Biochemist: The target is an ACT domain-containing protein from Caloramator: MSKTLNVSLIPSIDPFIRIVSVLRKKGFDIESVDFKEIDSQKGSLKIKINENMNLGLYEAMLQVKKVVGVYEIKISEEEC

The starting antibody Fv, numbered sequentially along each chain, is: VH: EVKLEESGGGLVQPGGSMKLSCAASGFNFSDYDMDWVRQSPEKGLEWVAEIQEEFFDYAIHYAESVKGRFTVSRDDSKSSVYLQMNSLRAEDTGIYYCSGIGGRYWGQGTLVTVSA VL: QVVLTQSPGIMSASPGEKVTITCSASSSVSFMYWFQQKPGTSPKLWIYSTSNLASGVPARFRGSGSGTSYSLTISRMEAEDAATYYCQQSFIYPATFGGGTKLEIK

Predicted structure:
């Protein structure tokens, strides 16, 4: 079952790279990543994660919230 | 099984110092932030400090009420987090918990009493 | 800092009643956490990221809200639900807790 983090962040490569790096380092099963610049002040990052017992969306959110430049995180479930 | 065990609490006079320890087991300690949260009848639950994990360079954050008086530290080789408390005040009295993995696990707490 | 105001401070409910506990934030937050605590025990994570139930939490619990207004709802009160509930935000440092809501069974 895939679940999505919907991240609002500054429109810069730096927070995007750090998010993907920490999730990879922690062993999350990343299905897809979609990064868009919305305007000069806002970016949008969607990360689909295949959950397991120890590496769920909550654990991913805990990592992402610590990245400088992240303003908002929303969780959604999407069936593909 | 994840376990967190606090120790080092007791009675101390105002202006005194005390060091709390929290020993962790059952998870990869260096991969997780560790937090101190205290509880008193007057204030309920109050977040005190956080020391982040290695990826975030062990960044530290404090509640305003304890800045300059409390120091959080960790030793990943001992799977332990510490809270050095200086210049203690009566309002610091409470049960001190260590908490890990985003609040999923809490120790049993250690009582700190600051009283003349 | 973000001040979380819980309401009510204390309430009683009979078995089977719907219970709603609210948490109001002084500024907008991204998500809300809820903890359950029974006397003599440590807090337990109950609801994370506003609406997700922690492992082992009964389905009669529901979390909701956005922005500055969040709630925890029990569709039908049971005796085991008597506890103190705390809301928490940790997105904006310093992390802050609400003052707690003591829920009693009639």
């Amino acid at each position: 079952m895939s679940k999505t983090l919907n991240v609002s962040l500054i429109p810069s490569i730096d927070p995007f790279i750090r998010i993907v790096s920490v999730l990879r380092k922690k062993g999350f099963d990343i299905e897809s990543v979609d990064f868009k610049e919305i305007d000069s002040q806002k970016g949008s990052l969607k990360i689909k994660i295949n959950e397991n017992m120890n590496l769920g969306l909550y654990e991913a959110m805990l990592q992402v919230k610590k990245v400088v430049g992240v303003y908002e995180i929303k969780i959604s479930e999407e069936e593909c | 099984e994840v376990k967190l065990e606090e120790s080092g609490g007791g009675l101390v006079q105002p202006g005194g110092s005390m060091k709390l320890s929290c020993a962790a087991s059952g998870f990869n300690f260096s991969d997780y932030d560790m937090d101190w949260v205290r509880q008193s009848p007057e204030k309920g639950l109050e977040w005190v400090a956080e020391i982040q994990e290695e990826f975030f360079d062990y960044a530290i954050h404090y509640a305003e009420s304890v800045k300059g008086r409390f120091t959080v530290s960790r030793d990943d080789s001992k799977s332990s987090v510490y809270l050095q408390m200086n210049s203690l005040r009566a309002e610091d009295t409470g049960i001190y918990y260590c908490s890990g993995i985003g609040g999923r696990y809490w120790g049993q707490g250690t009582l700190v009493t600051v009283s003349a | 800092q973000v001040v979380l105001t819980q309401s009510p401070g204390i309430m009683s409910a009979s078995p089977g009643e719907k219970v709603t506990i609210t948490c109001s934030a002084s500024s907008s937050v991204s998500f809300m956490y809820w903890f359950q605590q029974k006397p003599g025990t440590s807090p337990k994570l109950w609801i994370y990221s506003t609406s997700n139930l922690a492992s082992g939490v009964p389905a009669r619990f529901r979390g909701s809200g956005s922005g500055t207004s969040y709630s925890l709802t029990i569709s039908r009160m049971e005796a085991e639900d008597a506890a103190t509930y705390y809301c928490q935000q940790s997105f904006i440092y310093p992390a802050t807790f609400g003052g707690g809501t003591k829920l009693e069974i009639k």

Structural biologist: Every structure and binding outcome here comes from predicted models of the complex, not from measurement.

Biochemist: Would R to I at VH position 104 strengthen the grip on the target?

Structural biologist: No, predicted binding stays roughly where it is. R104, in CDR-H3, rests against target Y58, while isoleucine finds no steady partner, so that contact seems dispensable. The starting design remains our reference, the best so far, on which each trial builds.

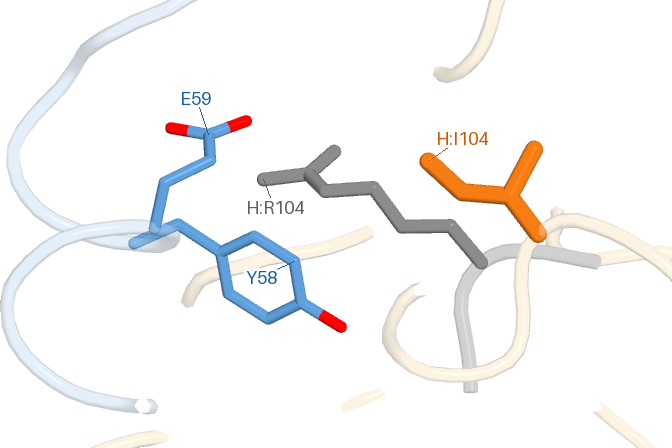
R to I at VH position 104, with the old side chain gray, the new one orange, and target Y58 and E59 blue. In every panel, a dashed line is a polar contact in that particular model; a bond that most other predictions lack is treated as absent in the text.

Biochemist: Should E to S at VH position 53 bind worse than the reference?

Structural biologist: Yes, it is predicted to be far worse. E53, in CDR-H2, forms salt bridges with target K26 and K66. Serine is short and uncharged, and the variant cannot be placed reliably on the target, perhaps because those bridges anchor the loop.

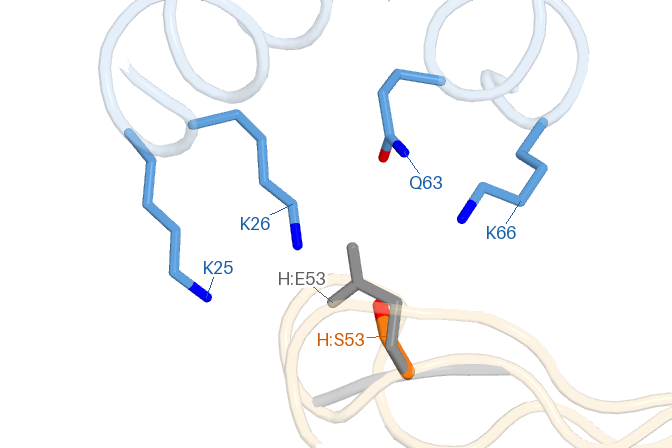
E to S at VH position 53, overlaid on the earlier pose, with target K26 and K66.

Biochemist: Where does F to L at VH position 56 stand?

Structural biologist: Far behind the reference in the predictions. The CDR-H2 ring lies against target V22, K66 and V67, and with leucine no dependable binding arrangement emerges. Both residues are hydrophobic, so this patch may need the ring's size or flat shape.

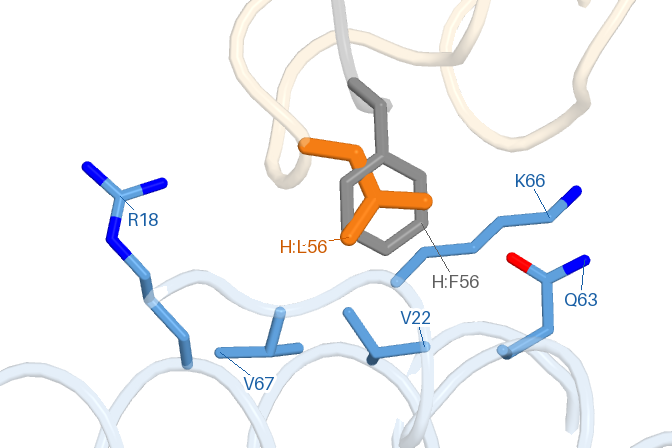
F to L at VH position 56, with target V22, K66 and V67.

Biochemist: Would F to L next door, at VH position 55, bind less well?

Structural biologist: No, it is expected to bind about as well, and the reference stands. F55 touches target S21, V22 and K25. Leucine keeps V22 and K25 and adds a backbone hydrogen bond to target R18, so a ring appears optional here.

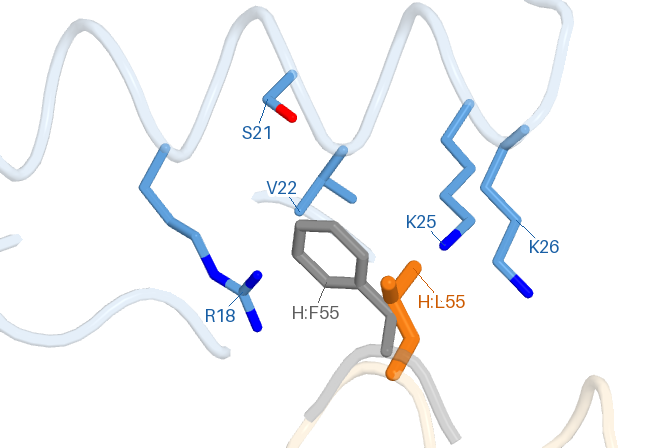
F to L at VH position 55, with target R18, S21, V22 and K25.

Biochemist: If we change D to Y at VH position 31, do we lose affinity?

Structural biologist: No, predicted affinity holds, though the mutation is not carried forward. This CDR-H1 residue keeps its backbone hydrogen bond to target K26 and trades its salt bridge for packing against that lysine. VH F55 also gains contact with target R18, and VL Y48 with target I75, which may offset the lost charge.

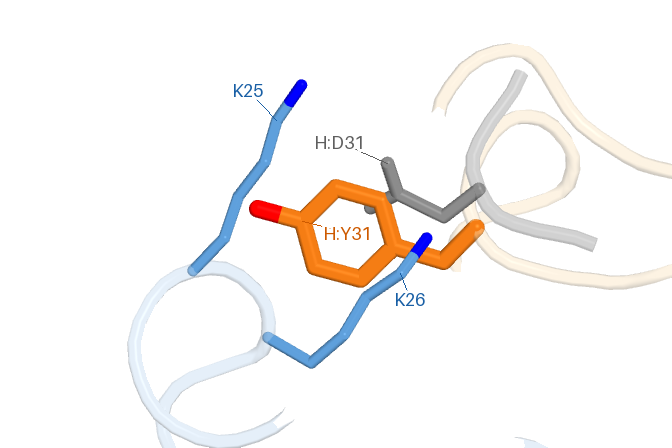
D to Y at VH position 31, with target K25 and K26.

Biochemist: Would E to Q at VH position 53 tighten binding?

Structural biologist: No, the modelled grip is far weaker, and the binder's placement becomes uncertain. Glutamine is close to glutamate in size but cannot form salt bridges with target K26 and K66, which points to the charge as what matters.

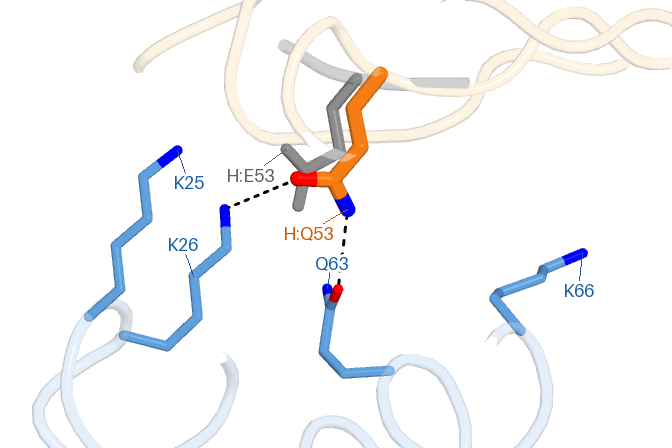
E to Q at VH position 53, with target K26 and K66.

Biochemist: Should we expect worse binding from D to H at VH position 33 together with Y to W at VL position 48?

Structural biologist: Yes, the prediction is far worse, with no trustworthy pose. In the reference, D33 in CDR-H1 forms a salt bridge with target K66, and the framework residue Y48 leans on target Y58. Lost charge or added bulk could be responsible, but this trial cannot separate them.

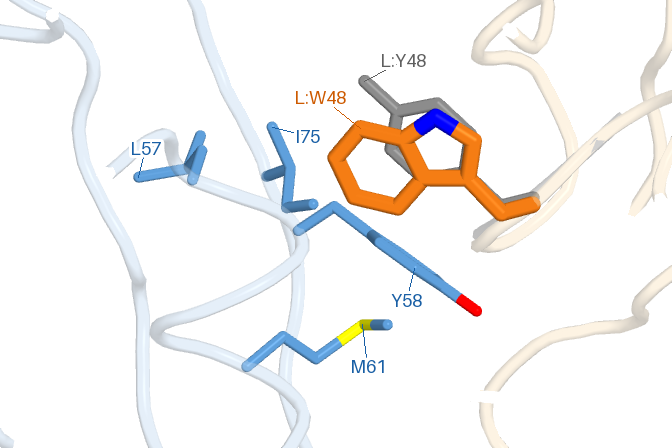
Y to W at VL position 48, overlaid on the earlier pose, with target Y58, M61 and I75.

Biochemist: How does Y to N at VL position 48 compare with the reference?

Structural biologist: It comes out ahead in predicted binding and becomes the new reference. Ring packing against target Y58 gives way to a hydrogen bond with target E59. A smaller, polar side chain may let VL settle differently against this helix.

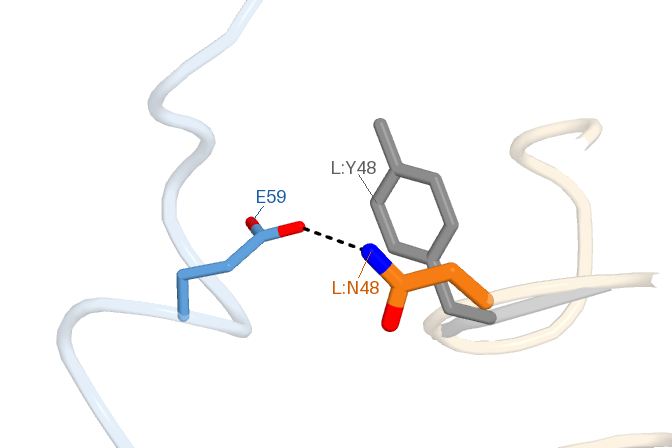
Y to N at VL position 48, with the old binder overlaid on the new pose, beside target E59.

Biochemist: Would R to K at VH position 104 bind less well than that?

Structural biologist: No, about as well in the models, so arginine stays. In this reference R104 has no steady contact with the target, and lysine, with the same charge, makes none either.

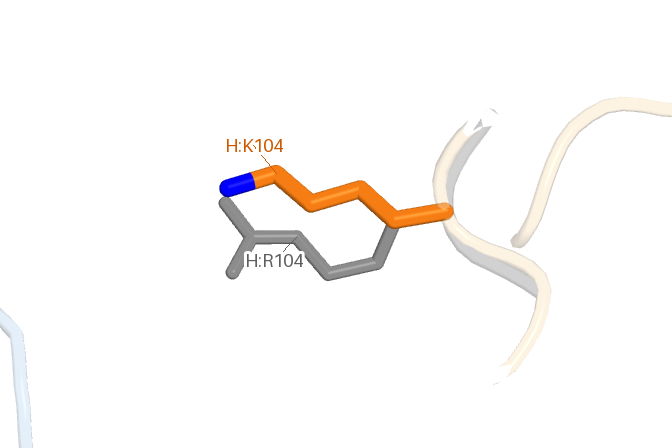
R to K at VH position 104, with the old binder overlaid on the new pose and no target residue near enough to draw.

Biochemist: Does Y to M at VL position 33 cost us affinity?

Structural biologist: No, predicted affinity rises, and this becomes the reference. The CDR-L1 tyrosine only grazes target L62, whereas flexible methionine fits against target Y58. VH G102 gains a backbone hydrogen bond to that same Y58, while VL S49 loses contact with it. VH D31 switches its salt bridge from target K25 to K26, and VH F55 picks up K25. The benefit may therefore come from a wider adjustment of the interface.

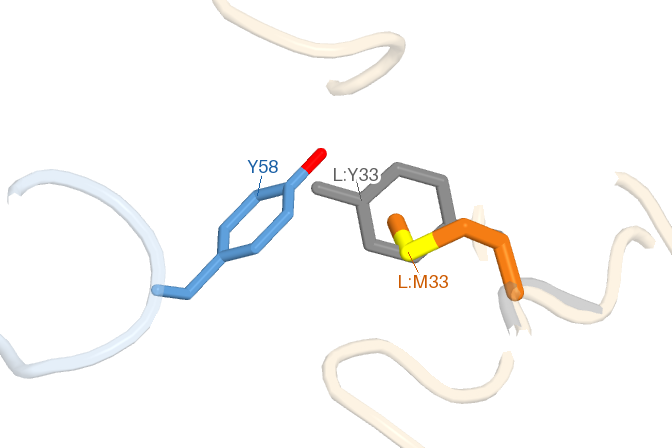
Y to M at VL position 33, with the old binder overlaid on the new pose, beside target Y58.

Biochemist: Would F to Y at VL position 31 strengthen the hold?

Structural biologist: No, computed binding is about the same, and the reference is unchanged. Either ring in this CDR-L1 position sits against target M61, and the added hydroxyl finds no new partner.

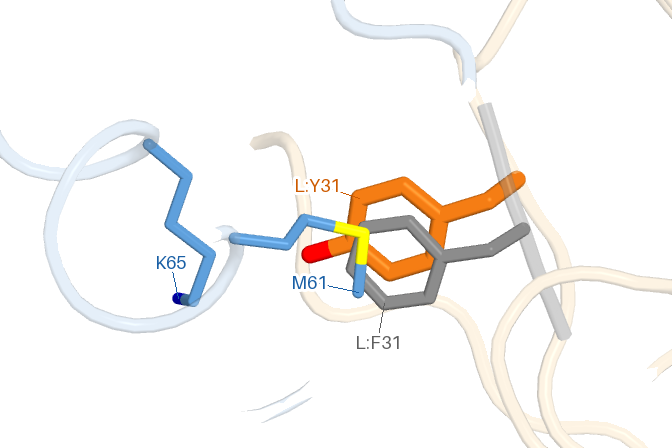
F to Y at VL position 31, with target M61 and K65.

Biochemist: Should E to Y at VH position 53 plus F to L at VH position 56 bind worse?

Structural biologist: Yes, far worse by prediction, with no convincing placement. The pair removes both the acid that pairs with target K26 and the ring covering target V22, K66 and V67. Leucine alone fares badly in the starting design, so we cannot tell how much tyrosine contributes.

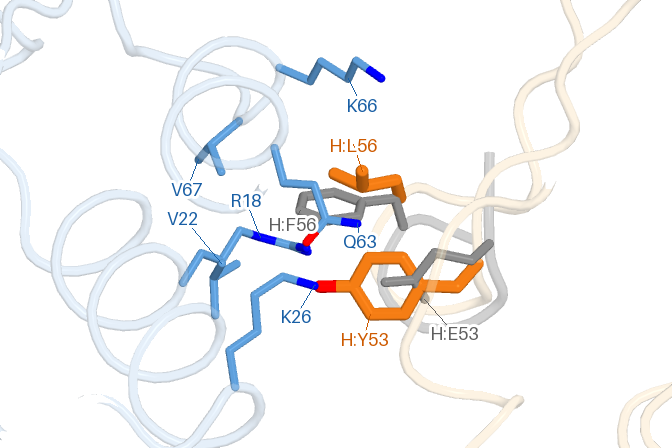
E to Y at VH position 53 and F to L at VH position 56, with target V22, K26, K66 and V67.

Biochemist: Where does E to L at VH position 53 fall?

Structural biologist: Far behind the reference in modelled binding. The salt bridge to target K26 disappears, and leucine merely brushes target Q63 and K66. VH D31 also loses its bridge to K26, and VL F91 its contact with target Y71. A nonpolar side chain seems a poor match for these lysines.

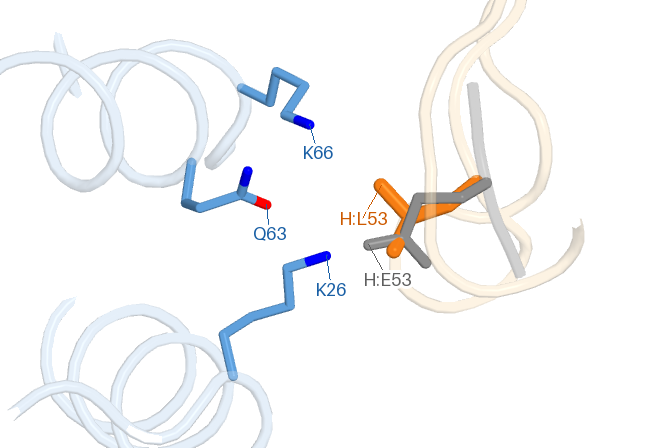
E to L at VH position 53, with target K26, Q63 and K66.

Biochemist: Would E to D at VH position 53 bind less well?

Structural biologist: No, it is predicted to bind better and becomes the reference. Glutamate at this stage bridges only to target K26, while aspartate engages both K26 and K66. The shorter side chain probably positions the same charge more favorably. VH D31 trades its salt bridge with K26 for packing. VL S49 gains contact with target M61 and VL S90 a hydrogen bond to target K65, while VL F91 leaves target E72.

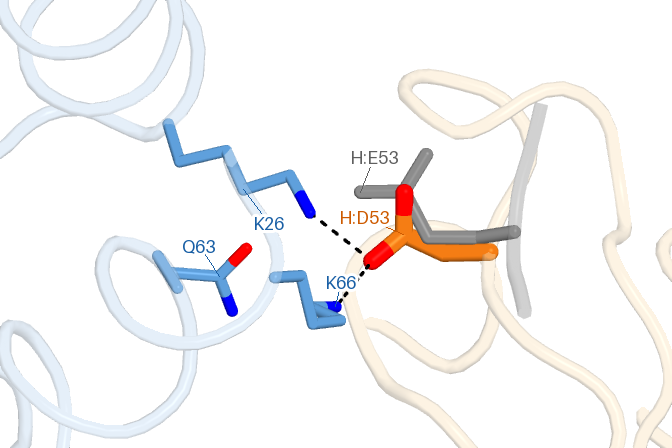
E to D at VH position 53, with target K26, Q63 and K66.

Biochemist: If we combine F to L at VH position 55 with F to Y at VL position 31, does affinity fall?

Structural biologist: No, predicted affinity is kept, but neither mutation is adopted in this trial. Leucine gives up packing against target R18 and S21, yet retains the backbone hydrogen bond to R18 and contact with target V22, K25 and K26. Tyrosine meets target M61 as phenylalanine does.

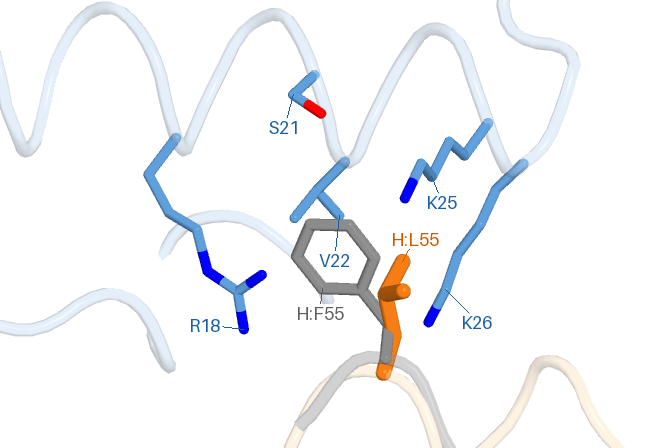
F to L at VH position 55, with target R18, S21, V22, K25 and K26.

Biochemist: Would R to K at VH position 104 with F to Y at VL position 31 strengthen the grip?

Structural biologist: Yes, predicted binding strengthens, and both are kept. R104 by now forms a salt bridge with target E59, which lysine preserves while also lying against target Y58. Tyrosine holds on to target M61 and adds I73. Each mutation alone is neutral on an earlier reference, so the gain may depend on their pairing or on the mutations adopted since.

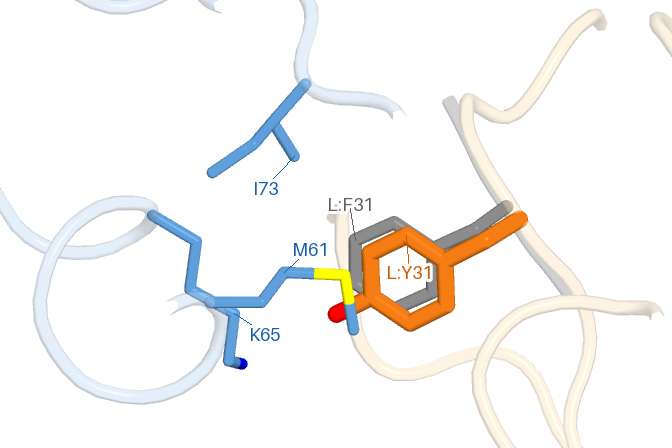
F to Y at VL position 31, with target M61, K65 and I73.

Biochemist: Which design is best overall?

Structural biologist: That one, with a confidently modelled interface and far better predicted binding than the start. It carries D53 and K104 in VH, and Y31, M33 and N48 in VL: VH: EVKLEESGGGLVQPGGSMKLSCAASGFNFSDYDMDWVRQSPEKGLEWVAEIQDEFFDYAIHYAESVKGRFTVSRDDSKSSVYLQMNSLRAEDTGIYYCSGIGGKYWGQGTLVTVSA VL: QVVLTQSPGIMSASPGEKVTITCSASSSVSYMMWFQQKPGTSPKLWINSTSNLASGVPARFRGSGSGTSYSLTISRMEAEDAATYYCQQSFIYPATFGGGTKLEIK

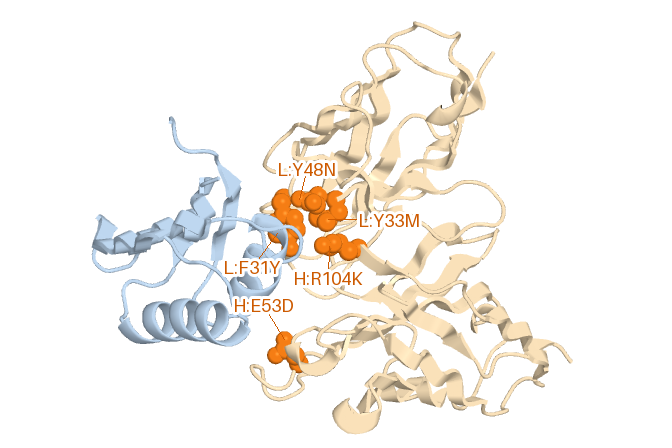
The whole final complex, with the target pale blue, the binder pale orange, and side chains that differ from the start as orange spheres.

Biochemist: What does this target want from a binder?

Structural biologist: The predictions favor an acid at VH position 53, preferably aspartate, pairing with target K26 and K66, and phenylalanine at VH position 56 against target V22, K66 and V67. VH D33 also bridges to K66, though no trial isolates its importance. VH position 55 tolerates leucine, and VH position 31 tolerates tyrosine.

Around target Y58, they favor VL M33 and N48 over the original tyrosines, with N48 ending up against Y58 rather than bonded to target E59. VH K104 supplies a positive partner for E59. The aromatic VL Y31 covers target M61 and I73, and VL F91, never varied, lies against target K65 and the strand from Y71 to I73.

The models argue against uncharged residues at VH position 53, leucine at VH position 56, and the combination of VH H33 with VL W48.